How does a small protein grip a surface that mixes oily side chains with charged ones? It has to cover the hydrophobic parts without stranding the charges away from water. That is the problem posed by this largely helical site on a DUF4254 domain-containing protein from Betaproteobacteria.

Target: MKASELVAFHDGAAPPSREAPWPPIEENHAANAKLWDEEDLARRRHAPDAEIVANKRAIDRLNQQRNDAAERIDEAFLERFAGQLRDEARLHSETPGMIVDRLSILALKIRAMGAQAARTDANASHLAACRDKLARLREQRADLARCLDELLADCAAGRARFKAYRQFKMYNDPALNPNLRK

Starting design, a 65-residue minibinder: MEEIKEFLEELAEQSILISFLLDTLDEEEFDELAEYFLEETGGDFEDEDEAMEAFFRIYDEFKEQ

In silico complex, binder last:
Amino acid sequence: MKASELVAFHDGAAPPSREAPWPPIEENHAANAKLWDEEDLARRRHAPDAEIVANKRAIDRLNQQRNDAAERIDEAFLERFAGQLRDEARLHSETPGMIVDRLSILALKIRAMGAQAARTDANASHLAACRDKLARLREQRADLARCLDELLADCAAGRARFKAYRQFKMYNDPALNPNLRK
Amino acid sequence: MEEIKEFLEELAEQSILISFLLDTLDEEEFDELAEYFLEETGGDFEDEDEAMEAFFRIYDEFKEQ
Repeated sequence: MKASELVAFHDGAAPPSREAPWPPIEENHAANAKLWDEEDLARRRHAPDAEIVANKRAIDRLNQQRNDAAERIDEAFLERFAGQLRDEARLHSETPGMIVDRLSILALKIRAMGAQAARTDANASHLAACRDKLARLREQRADLARCLDELLADCAAGRARFKAYRQFKMYNDPALNPNLRK
Repeated sequence: MEEIKEFLEELAEQSILISFLLDTLDEEEFDELAEYFLEETGGDFEDEDEAMEAFFRIYDEFKEQ
């Protein structure tokens, strides 16, 4: 997978494949897009209590879906790199699934900031500030996309490795690891 | 002040929309928002939902000033 394909997908292109890690990438982005909409609904001051409760439940469910998809992205890459990962390689604290999730969120922010920069009911100073922030968001996305490509190349070459959060937490948590229990 | 700014950044880690709204601010605006948020709320909440509801209210009030 190349980060340029991921960025194109987040901007509305069809996924280039139905093979891993693309199904969980699609699920991650769909969850994030729905989270944005549900959180925007939660800002409503006049919503009935029943709708506020439904929003909170939807947000919880969507965060679970978002996080589960990111974990499946990592599982797919760990499986792909199983023969190349080396214990002495650099441990990268941010996993590919976490980076994909951040890129998904950046795409949503870029879309929203682009809409702000296109408003016809705002003054020129506001529009100029929005254009500057949009350029900054695009630079951040490009830099993070490059970091993802570099991490994946380093993993394939045995120069880097990463750990799934649940596996790391369970391994180091005395309550969850029999070898660490007192 | 630094504690409240860290709290707002933690909220942004848990909310995509809060993260976006903070991105609409420059550093001076963020400092001003953080001070206003602390003054209006005391920075103490029963749960995360209460904190997020307060953030959205305070952000909207801040932007209207």

Nothing here is measured: every structure and every effect on binding is a model's prediction.

At the start, the binder's helix 2 lays I16, L17 and F20 against target W36 and its neighbours, while helix 4 reaches target R43 and K56. Each mutant is compared with the parent, the best design so far.

## Mutant 1

What's the likely effect of I to L at position 4, L to F at 17 and I to F at 58?

Prediction: Likely a loss in binding.

Binder L17 rests against target W36, E39, D40 and R43, while positions 4 and 58 have no lasting contact. The mutant finds no reliable pose. A rigid ring at 17 may fit poorly, but the other mutations could also disturb the binder's fold.

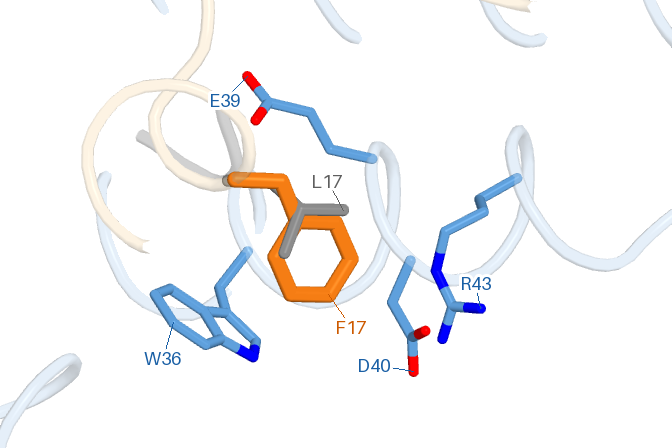
L to F at position 17 beside target W36, E39, D40 and R43, with the old side chain gray, the new one orange and target residues blue. Dashes in these pictures mark polar contacts in a single prediction; only those that persist from model to model count as bonds in the text.

## Mutant 2

In which direction does F to Q at position 20 push binding?

Prediction: Sharply downward.

Binder F20 sits among target W36, A112, M113 and K109, whose long stem is hydrocarbon. With glutamine, no dependable complex forms. A polar amide is presumably a poor cover for this oily patch.

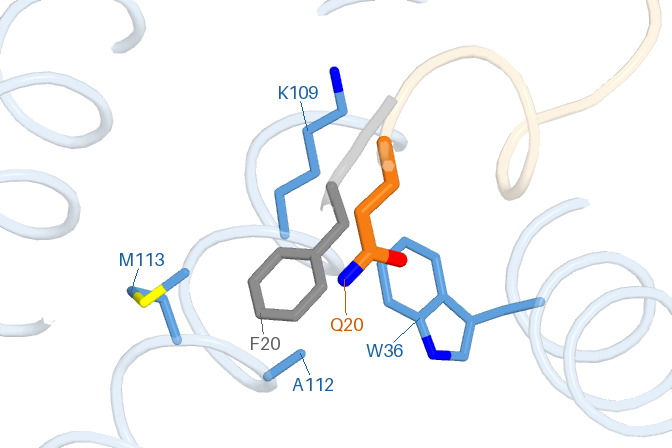
F to Q at position 20, with target W36, K109, A112 and M113.

## Mutant 3

Would D to K at position 49 make the binder better?

Prediction: Probably, yes.

In helix 4, D49 forms a salt bridge with target K56, whereas lysine only grazes I52 and K56. Binder F56 gains contact with target A42, and D23 loses its packing against target K109. These contacts don't readily explain the gain, but the bridge seems dispensable. This mutant becomes the parent.

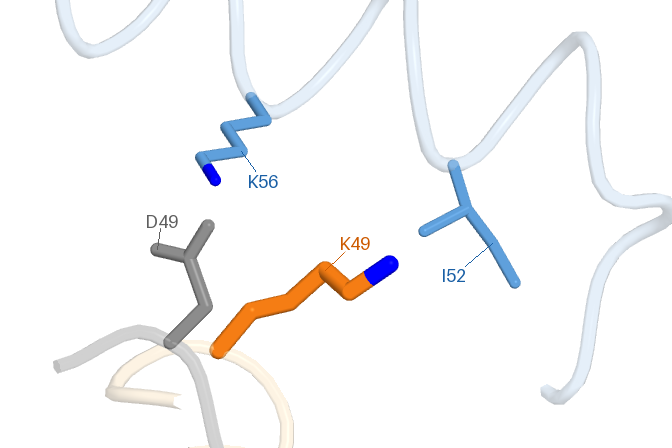
D to K at position 49, with target I52 and K56.

## Mutant 4

Should S to D at position 15, L to F at 17, L to F at 21 and K to D at 49 go into the affinity-maturation round?

Prediction: No; they seem to undermine binding severely.

No convincing pose remains. Binder S15 hydrogen-bonds to target E39, so aspartate there could set acid against acid. Yet the mutant also enlarges two leucines near target R43 and reverses the previous gain, leaving the cause open.

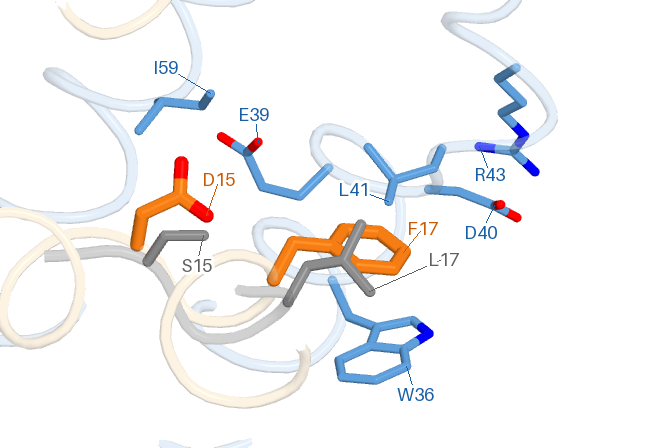
L to F at position 17 and S to D at 15, near target W36, E39, D40 and R43.

## Mutant 5

What are F to L at position 7, L to M at 17 and F to Y at 56 likely to do to binding?

Prediction: Likely enhance it.

Binder M17 keeps leucine's contacts, including the backbone hydrogen bond to target E39; its flexibility may suit this partly charged surface. Y56 stays against target R43 but leaves A42, and L7 has no consistent contact. Elsewhere, binder E29 gains a salt bridge with target K133, D23 packs against K109 again, and I16 leaves N32. All three mutations carry forward and share the credit.

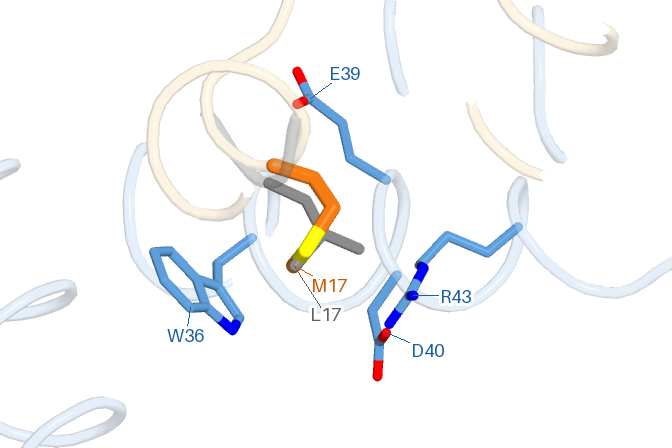
L to M at position 17, with target W36, E39, D40 and R43.

## Mutant 6

What's the likely effect of L to M at position 25, Y to N at 59 and D to E at 60?

Prediction: Likely a loss in binding.

Binder D60 pairs with target R43, but E60 does not, despite having the same charge. N59 gives up tyrosine's light touch on R43, while M25 brushes target K133 as leucine does. Loosening the hold on R43 is a plausible cause.

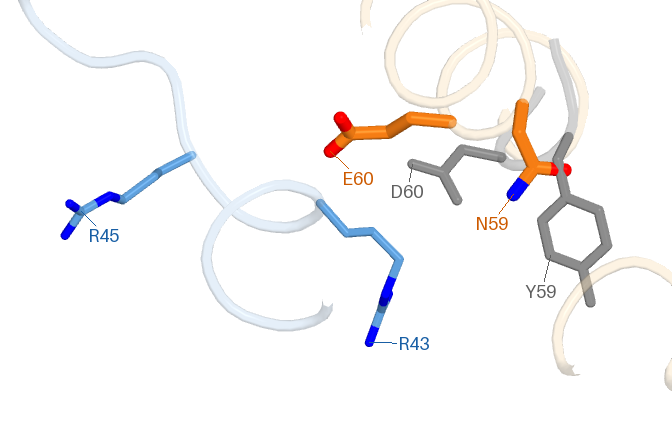
D to E at position 60 and Y to N at 59, with target R43 and R45.

## Mutant 7

In which direction does I to N at position 16 push binding?

Prediction: Steeply downward.

Binder I16 nestles against target L35, W36 and I105. Asparagine instead hydrogen-bonds to the target's D60 and N63 as the binder shifts. Binder S15 and M17 lose their hydrogen bonds to target E39, and M17 leaves R43. The hydrophobic side chain apparently holds this segment in register.

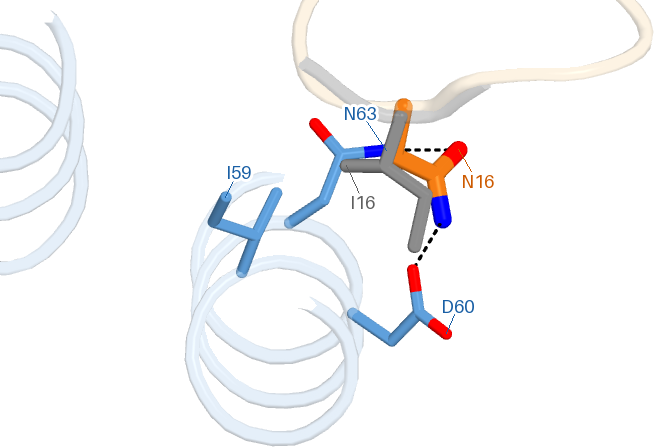
I to N at position 16, with target I59, D60 and N63 and the old binder laid onto the new pose.

## Mutant 8

Would S to K at position 15, I to N at 16 and Y to D at 59 make the binder better?

Prediction: Probably not; it looks far worse.

The binder has no settled placement. N16 is already damaging alone, so we cannot judge the replacement of S15, a partner of target E39, or of Y59, at the edge of target R43.

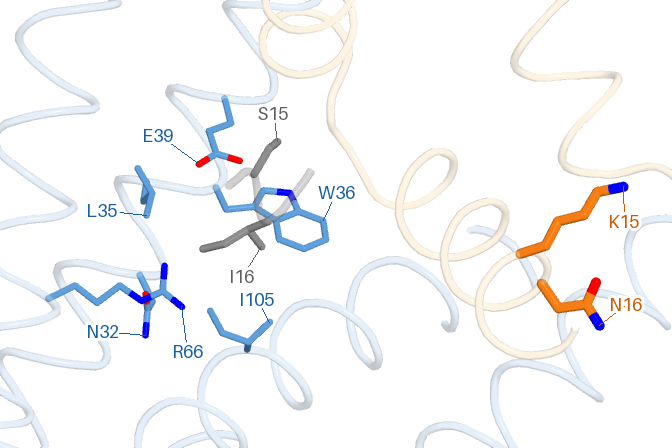
I to N at position 16 and S to K at 15, laid onto the parent's pose near target L35, W36, E39 and I105.

## Mutant 9

Should T to W at position 24 go into the affinity-maturation round?

Prediction: No; it seems to undermine binding badly.

Binder T24, in helix 2, has a backbone hydrogen bond to target K133. Tryptophan trades it for packing against target M113, Q116, H126, C130 and K133, and binder E29 loses its bridge to K133. The added surface apparently cannot repay the lost polar bonds.

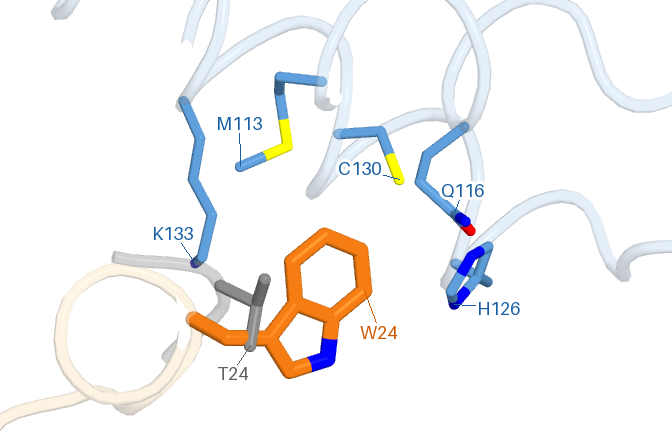
T to W at position 24, with target M113, Q116, H126, C130 and K133.

## Mutant 10

What are I to Q at position 16, F to L at 20 and K to L at 49 likely to do to binding?

Prediction: Likely diminish it greatly.

No trustworthy pose emerges. Both binder residues flanking target W36 change, one turning polar and the other losing its ring. They are likelier culprits than position 49, which only skims target I52.

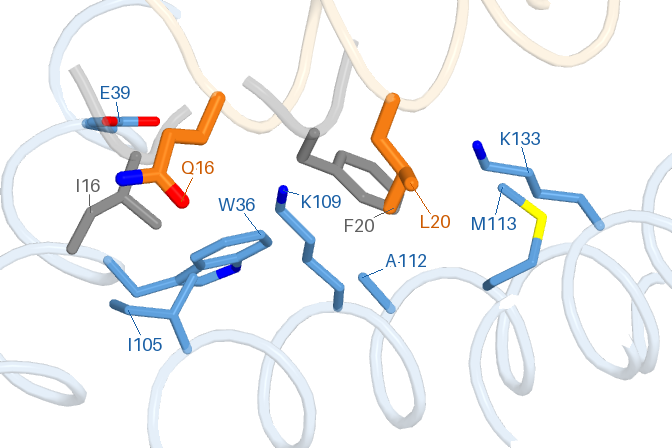
I to Q at position 16 and F to L at 20, around target W36, I105, K109 and M113.

## Mutant 11

What's the likely effect of T to E at position 24?

Prediction: Likely a large loss in binding.

An acid near target K133 sounds attractive, but E24 merely keeps the backbone hydrogen bond, and binder E29 again loses its bridge. Binder I16 regains target N32, to no avail. Both larger replacements for threonine may disrupt the arrangement around K133.

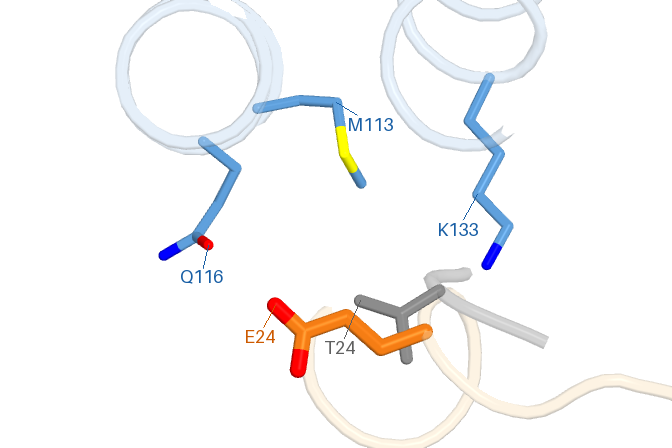
T to E at position 24, with target M113, Q116 and K133.

## Mutant 12

In which direction does A to T at position 51 push binding?

Prediction: Nowhere; it stays about where it is.

Neither side chain at this helix 4 position engages the target, so the added hydroxyl has little to offer. The parent keeps alanine.

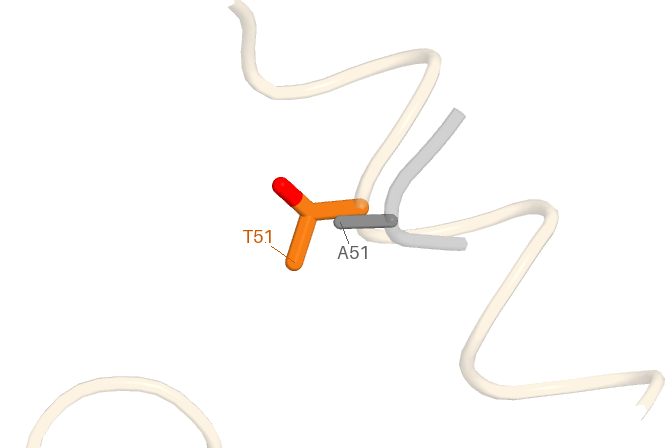
A to T at position 51, with no target residue close enough to draw.

## Mutant 13

Would F to V at position 20, L to Y at 25 and Y to M at 56 make the binder better?

Prediction: Probably not; it looks much worse.

The mutant has no credible docked position. Valine is hydrophobic but may be too short to span target W36 to M113. Losing the ring against target R43, or adding one near K133, could also contribute.

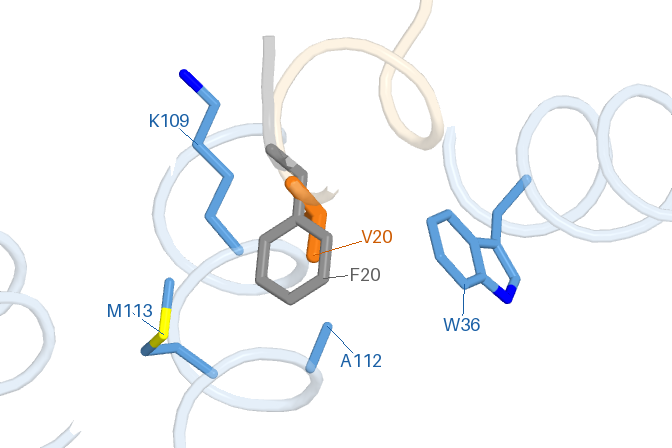
F to V at position 20, with target W36, K109, A112 and M113.

## Mutant 14

Should M to F at position 17, F to Y at 20 and D to E at 23 go into the affinity-maturation round?

Prediction: No; they seem to weaken binding substantially.

All three keep their partners, including the salt bridge from position 23 to target K109, so the contacts don't explain the loss. F17 appears in three losing mutants, but never alone; tyrosine's hydroxyl might also suit the oily patch poorly.

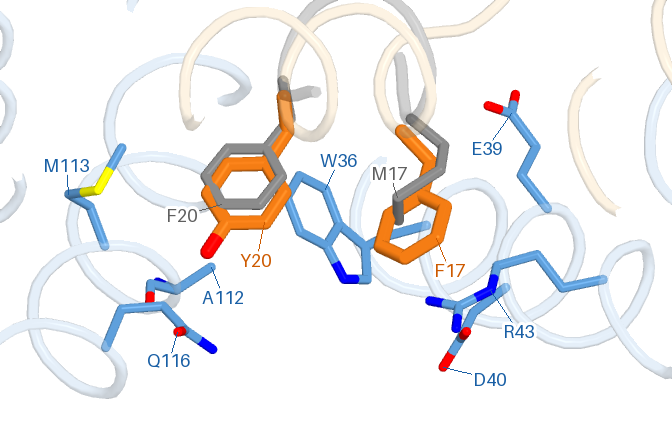
M to F at position 17 and F to Y at 20, near target W36, E39, R43 and M113.

## Mutant 15

What are Q to T at position 14, F to W at 20, L to F at 33 and E to Q at 53 likely to do to binding?

Prediction: Likely enhance it.

Binder W20 meets the same four target residues as phenylalanine, perhaps covering them more fully. Q53 adds a hydrogen bond to the backbone of target A42, where E53 has no stable contact in the parent. T14 still brushes target E39, and F33 stays off the interface. None is tested alone, and all four enter the parent.

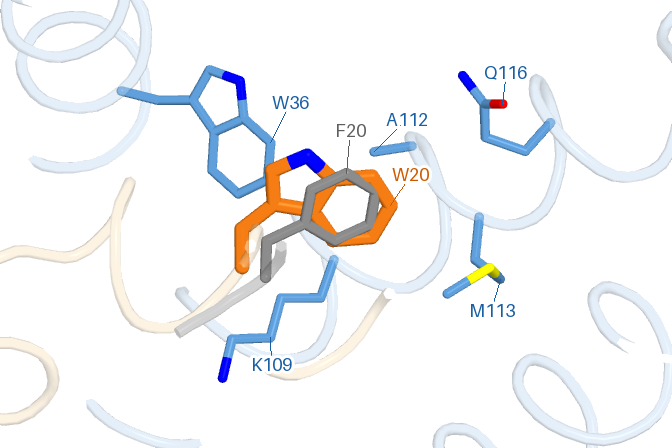
F to W at position 20, with target W36, K109, A112, M113 and Q116.

## Mutant 16

What's the likely effect of E to Y at position 29?

Prediction: Likely a loss in binding.

Tyrosine in helix 3 cannot keep the salt bridge to target K133 and finds no other partner. Binder D26 takes over K133 and E27 pairs with target R136, but these bridges apparently do not compensate.

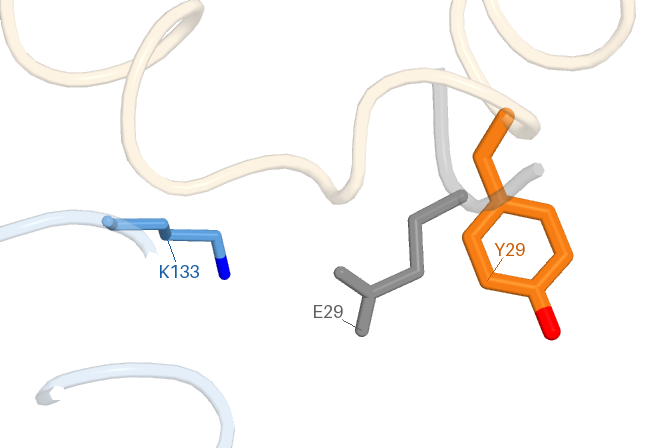
E to Y at position 29, with target K133.

## Mutant 17

In which direction does I to L at position 58 push binding?

Prediction: Nowhere much; it stays put.

Neither isomer holds a contact with the target. Binder Q53 loses its hydrogen bond to target A42, which suggests that bond is a minor contributor. The parent keeps isoleucine.

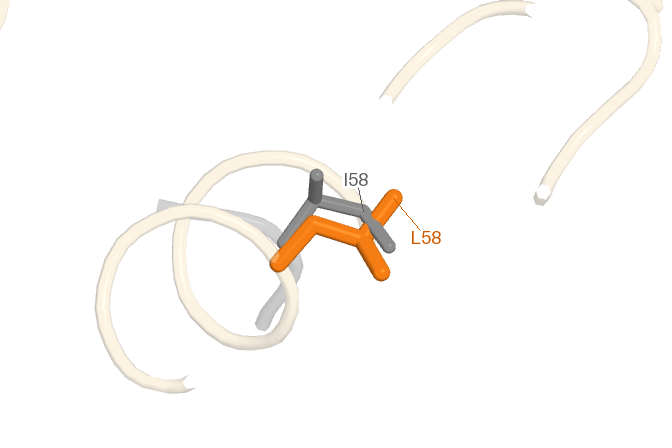
I to L at position 58, with no target residue close enough to draw.

## What this target wants

The best design is mutant 15, which includes the mutations of mutants 3 and 5 and is predicted to bind far better than the start. In its modelled complex, binder L7 and E48 also touch target L180.

Final design: MEEIKELLEELAETSIMISWLLDTLDEEEFDEFAEYFLEETGGDFEDEKEAMQAFYRIYDEFKEQ

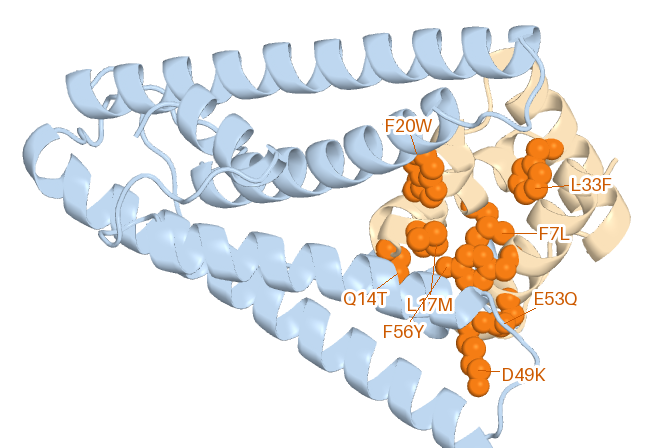
The final complex, with the target pale blue, the binder pale orange and side chains that differ from the start as orange spheres.

The predictions favor a hydrophobic face on helix 2 around target W36: isoleucine at binder position 16, methionine or leucine at 17, and tryptophan or phenylalanine at 20.

Around that face, they favor well-placed polar partners: binder S15 for target E39, S19 and D23 for K109, T24 and E29 for K133, and D60 for R43, with an aromatic ring at 56 alongside. Position 49 does better with lysine than aspartate.

They argue against polar amides at 16 or 20, larger residues at 24 and removing the acid at 29. With less certainty, since these come only in combinations, they also disfavor phenylalanine at 17, smaller side chains or tyrosine at 20, and glutamate at 60.